# Side-chain substitutions in a minibinder against lumazine synthase

The target was 6,7-dimethyl-8-ribityllumazine synthase from Dehalococcoides mccartyi, an enzyme of riboflavin biosynthesis.

Target sequence: MGKEFSGVLNGQGLKIALVVSRFNEFITSKLLSGAKDSLERHGVSADNTDVAWVPGAFEIPLVAQKLAKSGRYDAVVCLGAVIRGSTPHFEYVSSEVSKGIARVGLDAGLPVIFGVITADSIEQAIERAGTKMGNKGFDAATQAIEVANLMKNLT

Starting binder, 86 residues: GREELERKFRDMQYIVADRRIELIPEGFLDDDNYGSYEDLFDLSEFDGLSEDELFELFDESRSIKKVYRIGMALQELYFEKWMASR

A model of the two together, with the target as the first chain:
Amino acid sequence: MGKEFSGVLNGQGLKIALVVSRFNEFITSKLLSGAKDSLERHGVSADNTDVAWVPGAFEIPLVAQKLAKSGRYDAVVCLGAVIRGSTPHFEYVSSEVSKGIARVGLDAGLPVIFGVITADSIEQAIERAGTKMGNKGFDAATQAIEVANLMKNLT
Amino acid sequence: GREELERKFRDMQYIVADRRIELIPEGFLDDDNYGSYEDLFDLSEFDGLSEDELFELFDESRSIKKVYRIGMALQELYFEKWMASR
Repeated sequence: MGKEFSGVLNGQGLKIALVVSRFNEFITSKLLSGAKDSLERHGVSADNTDVAWVPGAFEIPLVAQKLAKSGRYDAVVCLGAVIRGSTPHFEYVSSEVSKGIARVGLDAGLPVIFGVITADSIEQAIERAGTKMGNKGFDAATQAIEVANLMKNLT
Repeated sequence: GREELERKFRDMQYIVADRRIELIPEGFLDDDNYGSYEDLFDLSEFDGLSEDELFELFDESRSIKKVYRIGMALQELYFEKWMASR
């Protein structure tokens, strides 16, 4: 029988970077709070949690890459919001952000977690940045802990 | 109305993005618009300005960082009015 590998939800000793877009702050601040809540509940020390604020979602992959390649972190969590507007730019922006974040993780060999809300309305975005049970930032930080620990077990 | 305020709020992200693209050739002189910016949260220089006054500053600005900050001020204006209309 071959081995089964899994990551535990124990964040003790993990170093996590959070990249947060400032645009749509009424949402992204709640994503940040949710992410910090998850990290704290799973034992990631506040001293081991760094936050980088970027102007908008387009800047997330660039900053995430710098942090992921620094050698200082076990995972990077990307937090942002892209809300559909009147023009067709929404699909282009959301796709470029999501693909950029995925590329950073593959290139760096590090968990880089997509915690960006893509929503059709303000109300939908609020719903996805709700309490800890419905907060995408909380869920993204939880995934970062699990995957970071999984990566340590795979070597 | 409320629908117009929501539309203006949602569109601001893309209005800023379009202006950013126009400024990128000139804005390479302003590369510190990326990364951690403590002053992104201080919008006090825009306090009391009307929508029209904010767009005038927006259109005159040649700094990507300032364009983002004005866009955030406009978005806050629309959001506050949208919330008050509930």

The site on the target combined hydrophobic side chains (Phe23, Phe26, Trp53, Pro55, Ile122), charged ones (Arg22, Glu59) and a stretch of accessible backbone from Ile83 to Ser86. The binder faced it mainly with helices 1, 2 and 4.

All structures and outcomes here came from prediction, and none was measured. Each mutant was made by substituting residues in the best binder so far, called the baseline.

## 1. Positions 75 and 82

With lysine in place of Gln75 and phenylalanine in place of Trp82, the binder's predicted hold was looser. Gln75 had touched target Phe23 and hydrogen-bonded to the backbone and side chain of target Asn24, while Trp82 had rested against target Ile122 and Glu123. The mutant could not be placed reliably. Lysine cannot accept a hydrogen bond as glutamine does, and phenylalanine covers less surface than tryptophan, so either may have hurt. The baseline stayed.

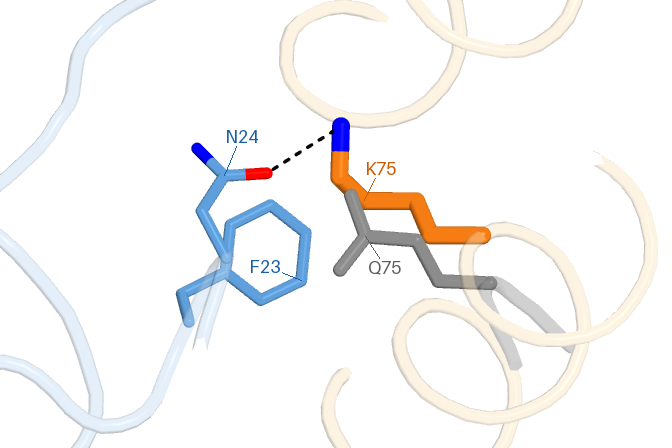
Lysine in place of Gln75 near target Phe23 and Asn24, with the old side chain gray, the new one orange and target residues blue. Dashes in these pictures mark polar contacts in a single prediction; the discussion ignores those that don't recur across predictions.

## 2. Positions 13 and 17

Putting tyrosine in place of Gln13 and isoleucine in place of Ala17 raised predicted affinity. Gln13 had touched target Phe23 and hydrogen-bonded to the backbone of target Ala81. Tyrosine kept the Phe23 contact, reached target Gly56 and bonded instead to the backbone of target Ala57 and Phe58. Ile17 met Phe58, where alanine had lacked a steady partner.

Elsewhere, binder Asp18 engaged target His89, and binder Glu76 formed a salt bridge with target Arg22. The larger side chains probably filled the site better, though their shares could not be separated. Both entered the baseline.

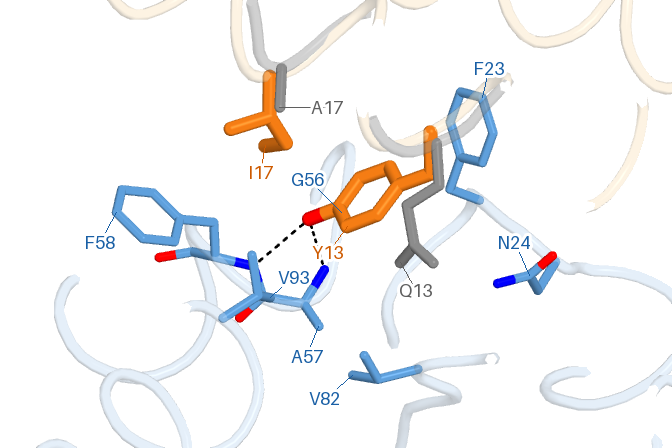
Tyrosine in place of Gln13 and isoleucine in place of Ala17, with target residues including Phe23, Gly56, Ala57 and Phe58.

## 3. Positions 14 and 43

Against the baseline, glutamine in place of Tyr14 with phenylalanine in place of Leu43 was predicted to be far worse. Tyr14 had hydrogen-bonded to the backbone of target Ile83 and nestled among target Gly85, His89, Phe90 and Val93. Leu43 had only grazed target Arg22. No dependable complex emerged, and losing the well-seated ring seemed the likelier cause. Neither substitution was kept.

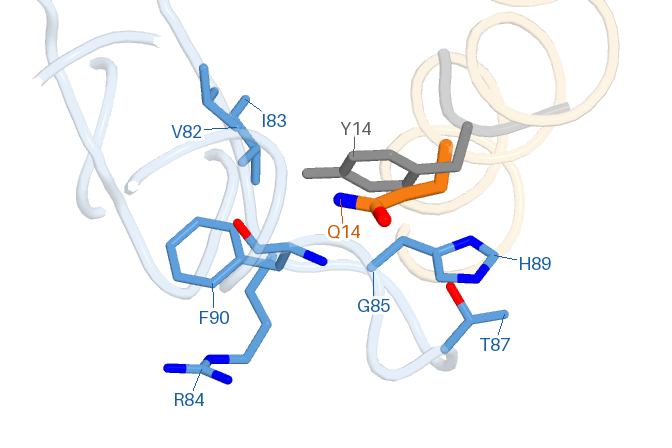
Glutamine in place of Tyr14, with target residues including Ile83, Gly85, His89 and Phe90.

## 4. Positions 11 and 18

The change was threonine in place of Asp11 and asparagine in place of Asp18, and the modelled hold loosened. Asp11 had hydrogen-bonded to both backbone and side chain of target Ser86, and Asp18 to target His89. Neutral side chains may have been poorer acceptors than the carboxylates, but the mutant's placement was too uncertain to tell. Both aspartates stayed.

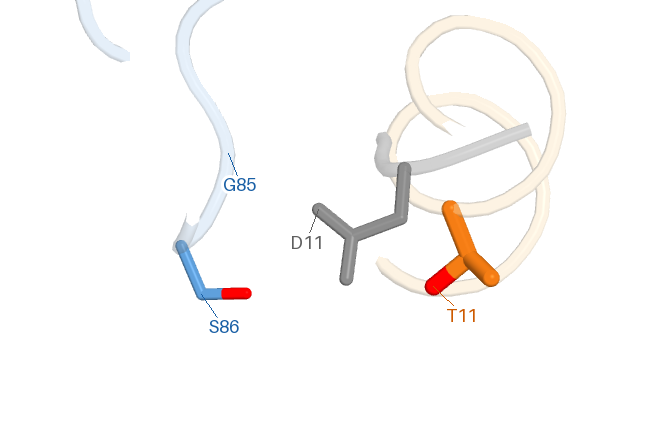
Threonine in place of Asp11, beside target Gly85 and Ser86.

## 5. Position 16

Methionine in place of Val16 lowered predicted affinity. Valine had sat against target Phe23, and this substitution alone left the binding geometry unresolved. Since both residues are hydrophobic, size or shape probably mattered, with little room for a longer chain beside the ring. Valine was retained.

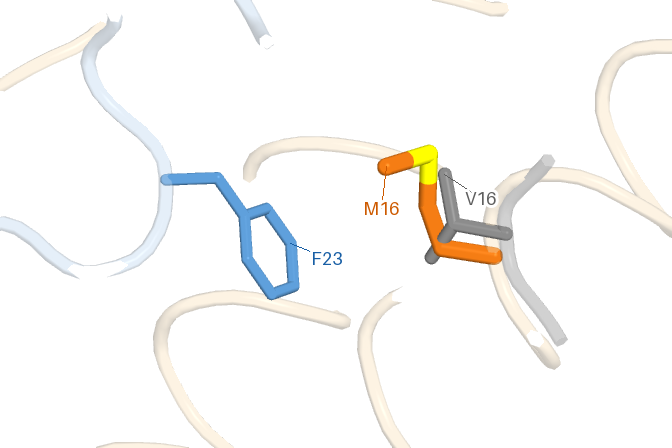
Methionine in place of Val16, next to target Phe23.

## 6. Positions 14 and 43

Compared with the baseline, glycine in place of Tyr14 plus tyrosine in place of Leu43 came out worse in prediction. Glycine removed the ring that had lain against target His89 and Phe90, and no trustworthy arrangement was found. This again suggested that Tyr14 mattered, although position 43 had changed too. The contacts did not explain why the loss was smaller than in mutant 3. The baseline stood.

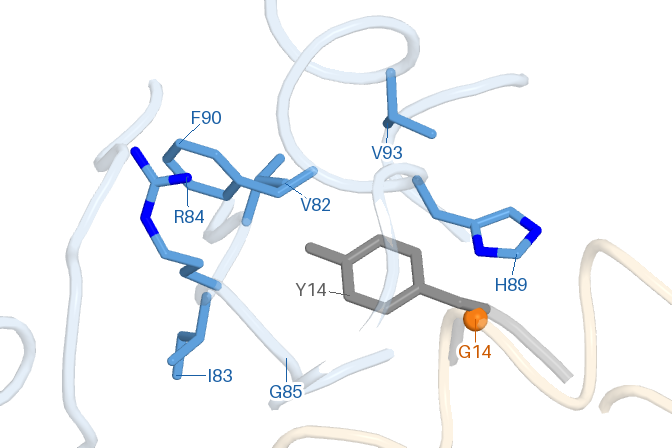
Glycine in place of Tyr14, with target residues including Ile83, His89, Phe90 and Val93.

## 7. Positions 34 and 43

With arginine in place of Tyr34 and methionine in place of Leu43, the expected hold was neither clearly tighter nor looser. Position 34 had no steady partner before or after, and methionine brushed target Arg22 as leucine had. Binder Ile17, Tyr37 and Glu76 lost their respective contacts with target Phe58, Pro55 and Arg22, hinting that these contributed little. The mutant was not adopted.

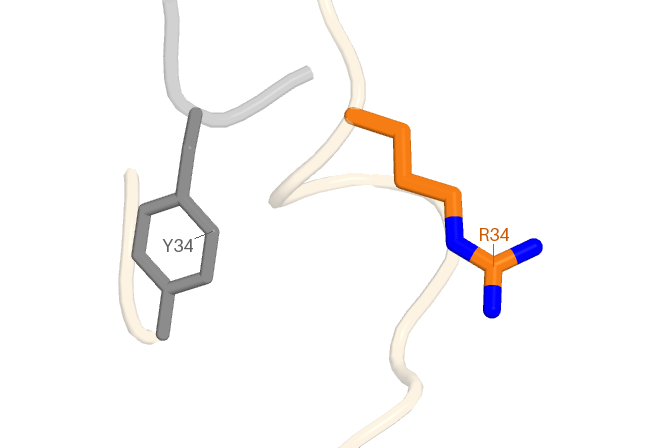
Arginine in place of Tyr34, with the old binder laid onto the new pose and no target residue near enough to draw.

## 8. Position 9

Methionine in place of Phe9 raised computed affinity. Both side chains touched target Phe26 and Ile122, so the contacts alone did not explain the gain. A flexible chain may have fitted those neighbours more comfortably than a rigid ring. Met9 joined the baseline.

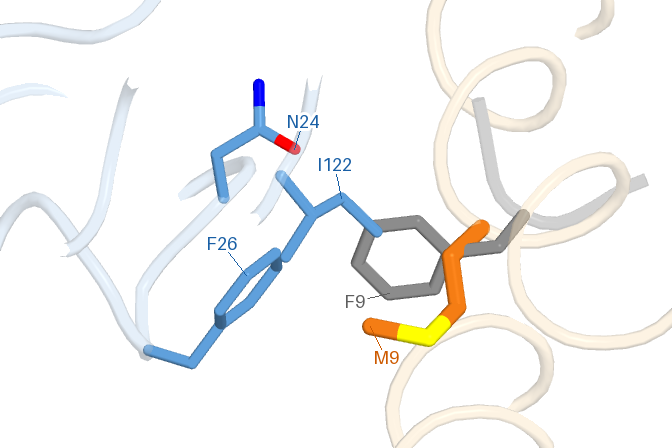
Methionine in place of Phe9, near target Asn24, Phe26 and Ile122.

## 9. Positions 9 and 76

Relative to that baseline, glycine in place of Met9 with serine in place of Glu76 was predicted to be much worse. The mutant had no convincing position on the target. Glycine removed the side chain that met target Phe26 and Ile122, and it also tends to destabilize helices. Glu76 had been near the like-charged target Glu25 in this baseline, so its loss seemed the less likely culprit. Both substitutions were dropped.

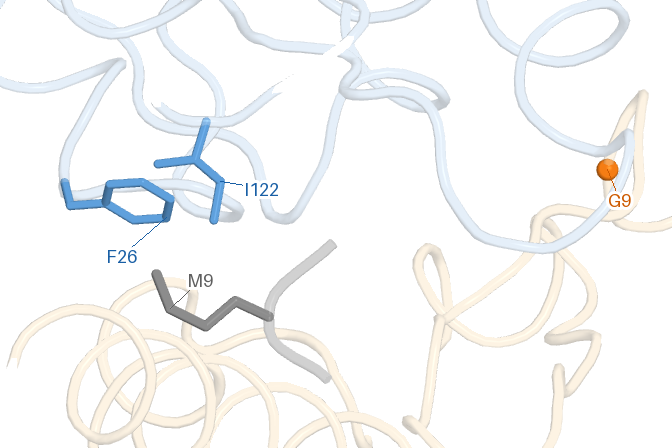
Glycine in place of Met9, overlaid on the earlier design's pose beside target Phe26 and Ile122.

## 10. Positions 20 and 43

Lysine in place of Arg20 and glycine in place of Leu43 left the predicted hold about as tight as before. Lysine preserved the salt bridge to target Glu59, suggesting that either positive residue could serve, and glycine gave up only a faint touch on target Arg22. Binder Tyr13 gained a hydrogen bond to Glu59, while binder Tyr14 lost its packing against target Ile83. The baseline was unchanged.

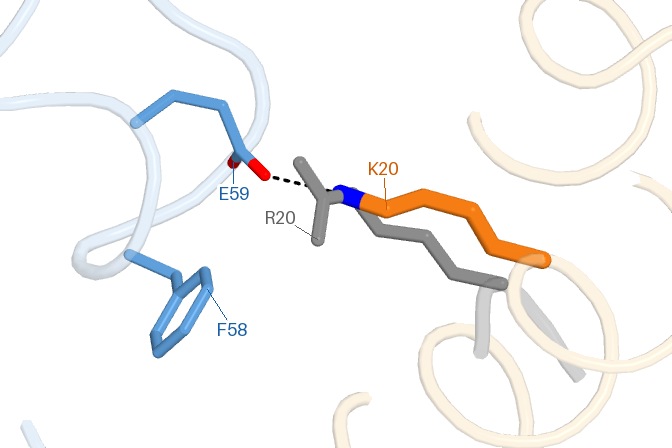
Lysine in place of Arg20, with target Phe58 and Glu59.

## 11. Positions 13 and 34

Glycine in place of Tyr13 and asparagine in place of Tyr34 sharply lowered predicted affinity. Tyr13 had lain against target Phe23 and Gly56 and bonded to the backbone of target Ala57 and Phe58, whereas Tyr34 had no consistent contact. The new complex was too uncertain to interpret, but emptying position 13 was the more plausible cause. Neither was carried forward.

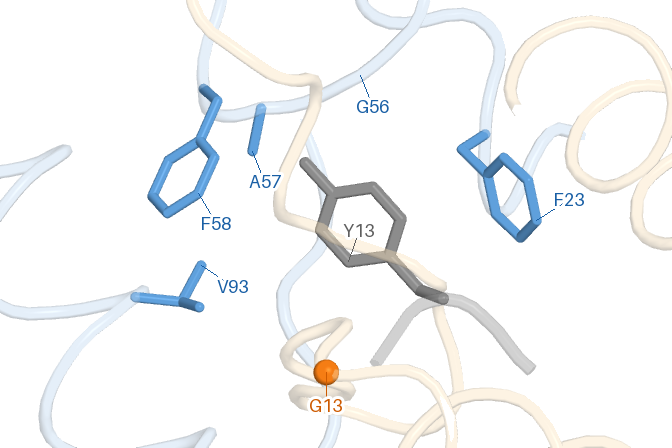
Glycine in place of Tyr13, overlaid on the earlier design's pose with target Phe23, Gly56, Ala57, Phe58 and Val93.

## 12. Positions 11 and 43

Set against the baseline, leucine in place of Asp11 with glutamine in place of Leu43 was computed to be far worse. No reliable binding mode appeared. Leucine's side chain cannot make aspartate's hydrogen bonds to target Ser86, and position 43 had already tolerated methionine and glycine, so suspicion fell mainly on position 11. The mutant was discarded.

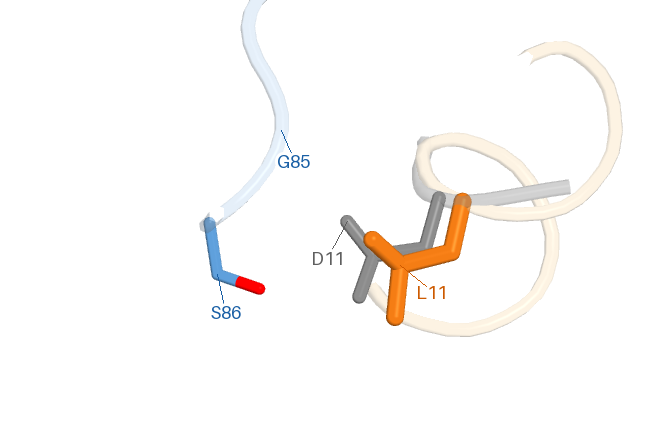
Leucine in place of Asp11, beside target Gly85 and Ser86.

## 13. Positions 14 and 79

The change was leucine in place of Tyr14 and tyrosine in place of Phe79, and the predicted hold was looser. Leucine touched target His89 and Phe90 but lost target Ile83, Gly85 and Val93, including the backbone hydrogen bond to Ile83. Tyr79 met target Phe26 just as phenylalanine had. New contacts from binder Ile17 to target Val93 and binder Arg20 to target Phe58 did not compensate. Hydrophobicity alone was apparently not enough at position 14, and the baseline stayed.

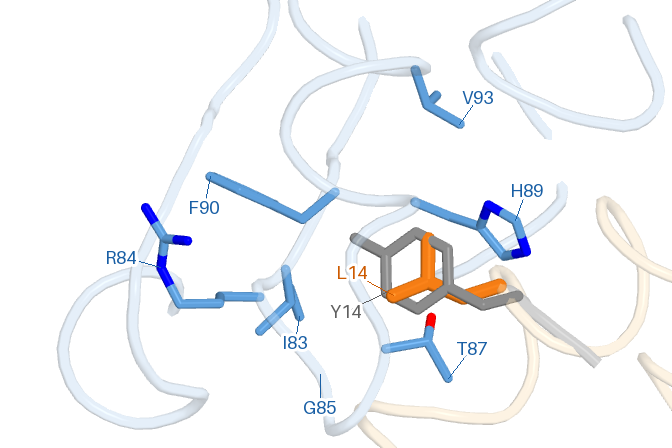
Leucine in place of Tyr14, with target residues including Ile83, Gly85, His89, Phe90 and Val93.

## 14. Positions 6 and 33

Aspartate in place of Glu6 and isoleucine in place of Asn33 greatly raised predicted affinity. Asn33, in a loop, had no steady partner, but isoleucine settled against target Pro55 and Glu59, and binder Tyr34 reached target Leu62. Binder Tyr13 gained packing with target Phe58 and a hydrogen bond to Glu59 while losing its bond to target Ala57, and binder Tyr14 lost its packing against target Ile83.

Asp6 gave up glutamate's contact with target Ile122 and sat near the like-charged target Glu123. The new loop contacts therefore looked the likelier benefit, though no mutant isolated them. Both substitutions entered the baseline.

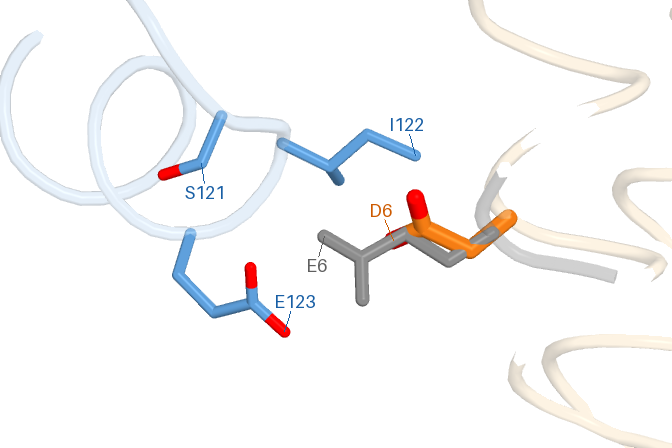
Aspartate in place of Glu6, near target Ser121, Ile122 and Glu123.

## 15. Positions 34 and 35

Against the updated baseline, asparagine in place of Tyr34 with leucine in place of Gly35 was predicted to be better. Asparagine surrendered tyrosine's contacts with target Glu59, Leu62 and Val63, but leucine reached target Pro55 from a previously unengaged position. Binder Leu40 also gained a backbone hydrogen bond to target Arg22 and contact with target Trp53. Shifting the loop's bulk toward Pro55 may have seated this segment better. The pair was kept.

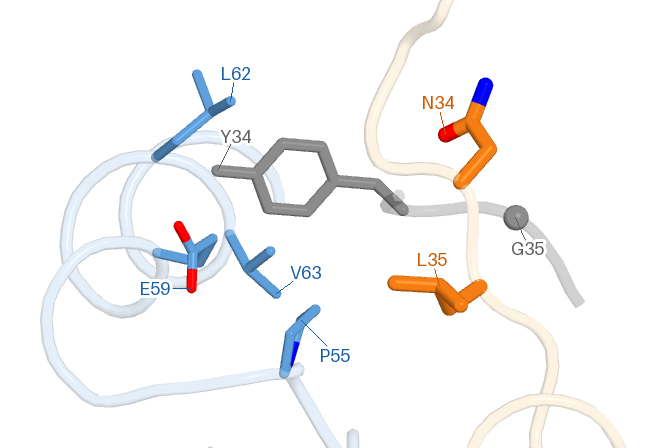
Asparagine in place of Tyr34 and leucine in place of Gly35, with target Pro55, Glu59, Leu62 and Val63.

## 16. Positions 10 and 11

With phenylalanine in place of Arg10 and serine in place of Asp11, the modelled hold was looser. Phenylalanine kept the contacts with target Ile83 and Ile122 and added target Asn24 and Phe26, but lost arginine's hydrogen bond to the backbone of target Arg84. Serine still hydrogen-bonded to target Ser86, though without aspartate's packing or charge.

Binder Phe41 gained target Glu25, while binder Tyr14 and Val16 lost target Gly85 and Phe23, respectively. The added contacts apparently could not repay a poorer fit along the target's loop. Neither substitution was kept.

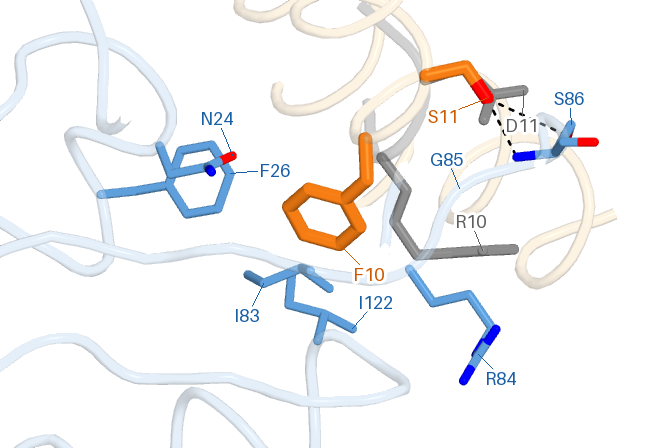
Phenylalanine in place of Arg10 and serine in place of Asp11, with target residues including Phe26, Ile83, Arg84 and Ser86.

## The resulting design and what the target favored

The best design was mutant 15, predicted to bind far better than the start, with a confidently modelled interface. It carried Asp6, Met9, Tyr13, Ile17, Ile33, Asn34 and Leu35.

Final binder: GREELDRKMRDMYYIVIDRRIELIPEGFLDDDINLSYEDLFDLSEFDGLSEDELFELFDESRSIKKVYRIGMALQELYFEKWMASR

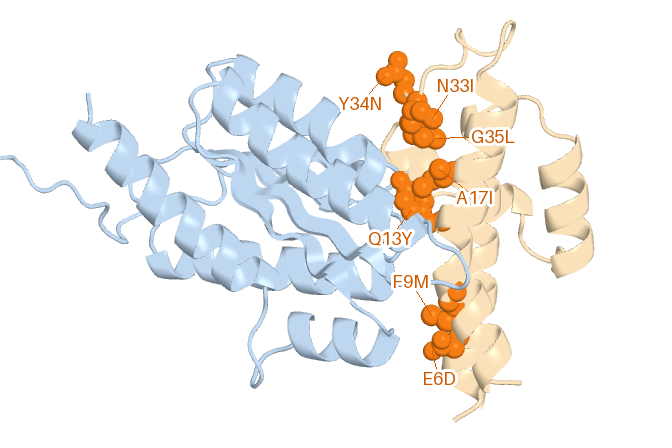
The whole final complex, with the target pale blue, the binder pale orange and side chains that differ from the start as orange spheres.

On binder helix 1, the predictions favored tyrosines at 13 and 14, each combining ring packing with hydrogen bonding to the target's backbone. They preferred methionine at 9 against target Phe26 and Ile122, and compact valine at 16 against target Phe23. The favored polar set was binder Arg10 and Asp11 along the target's Arg84 to Ser86 loop, Asp18 at target His89, and a positive charge at 20 opposite target Glu59.

Beyond that helix, they favored aliphatic residues at binder positions 33 and 35, near target Glu59 and Pro55. Binder Gln75 bonded to target Asn24, with aromatics at 79 and 82 covering target Phe26 and Ile122. Binder Tyr37, Leu40, Phe41, Tyr68 and Met72 also lined the interface but were never varied, and position 43 appeared peripheral.

Most substitutions came in pairs, so most single-position lessons remained inferences. Within that limit, the predictions argued against shrinking either helix 1 tyrosine, putting glycine at 9, lengthening residue 16, replacing Gln75 and Trp82 together, or trading the hydrogen bonds at 10 and 11 for hydrophobic bulk.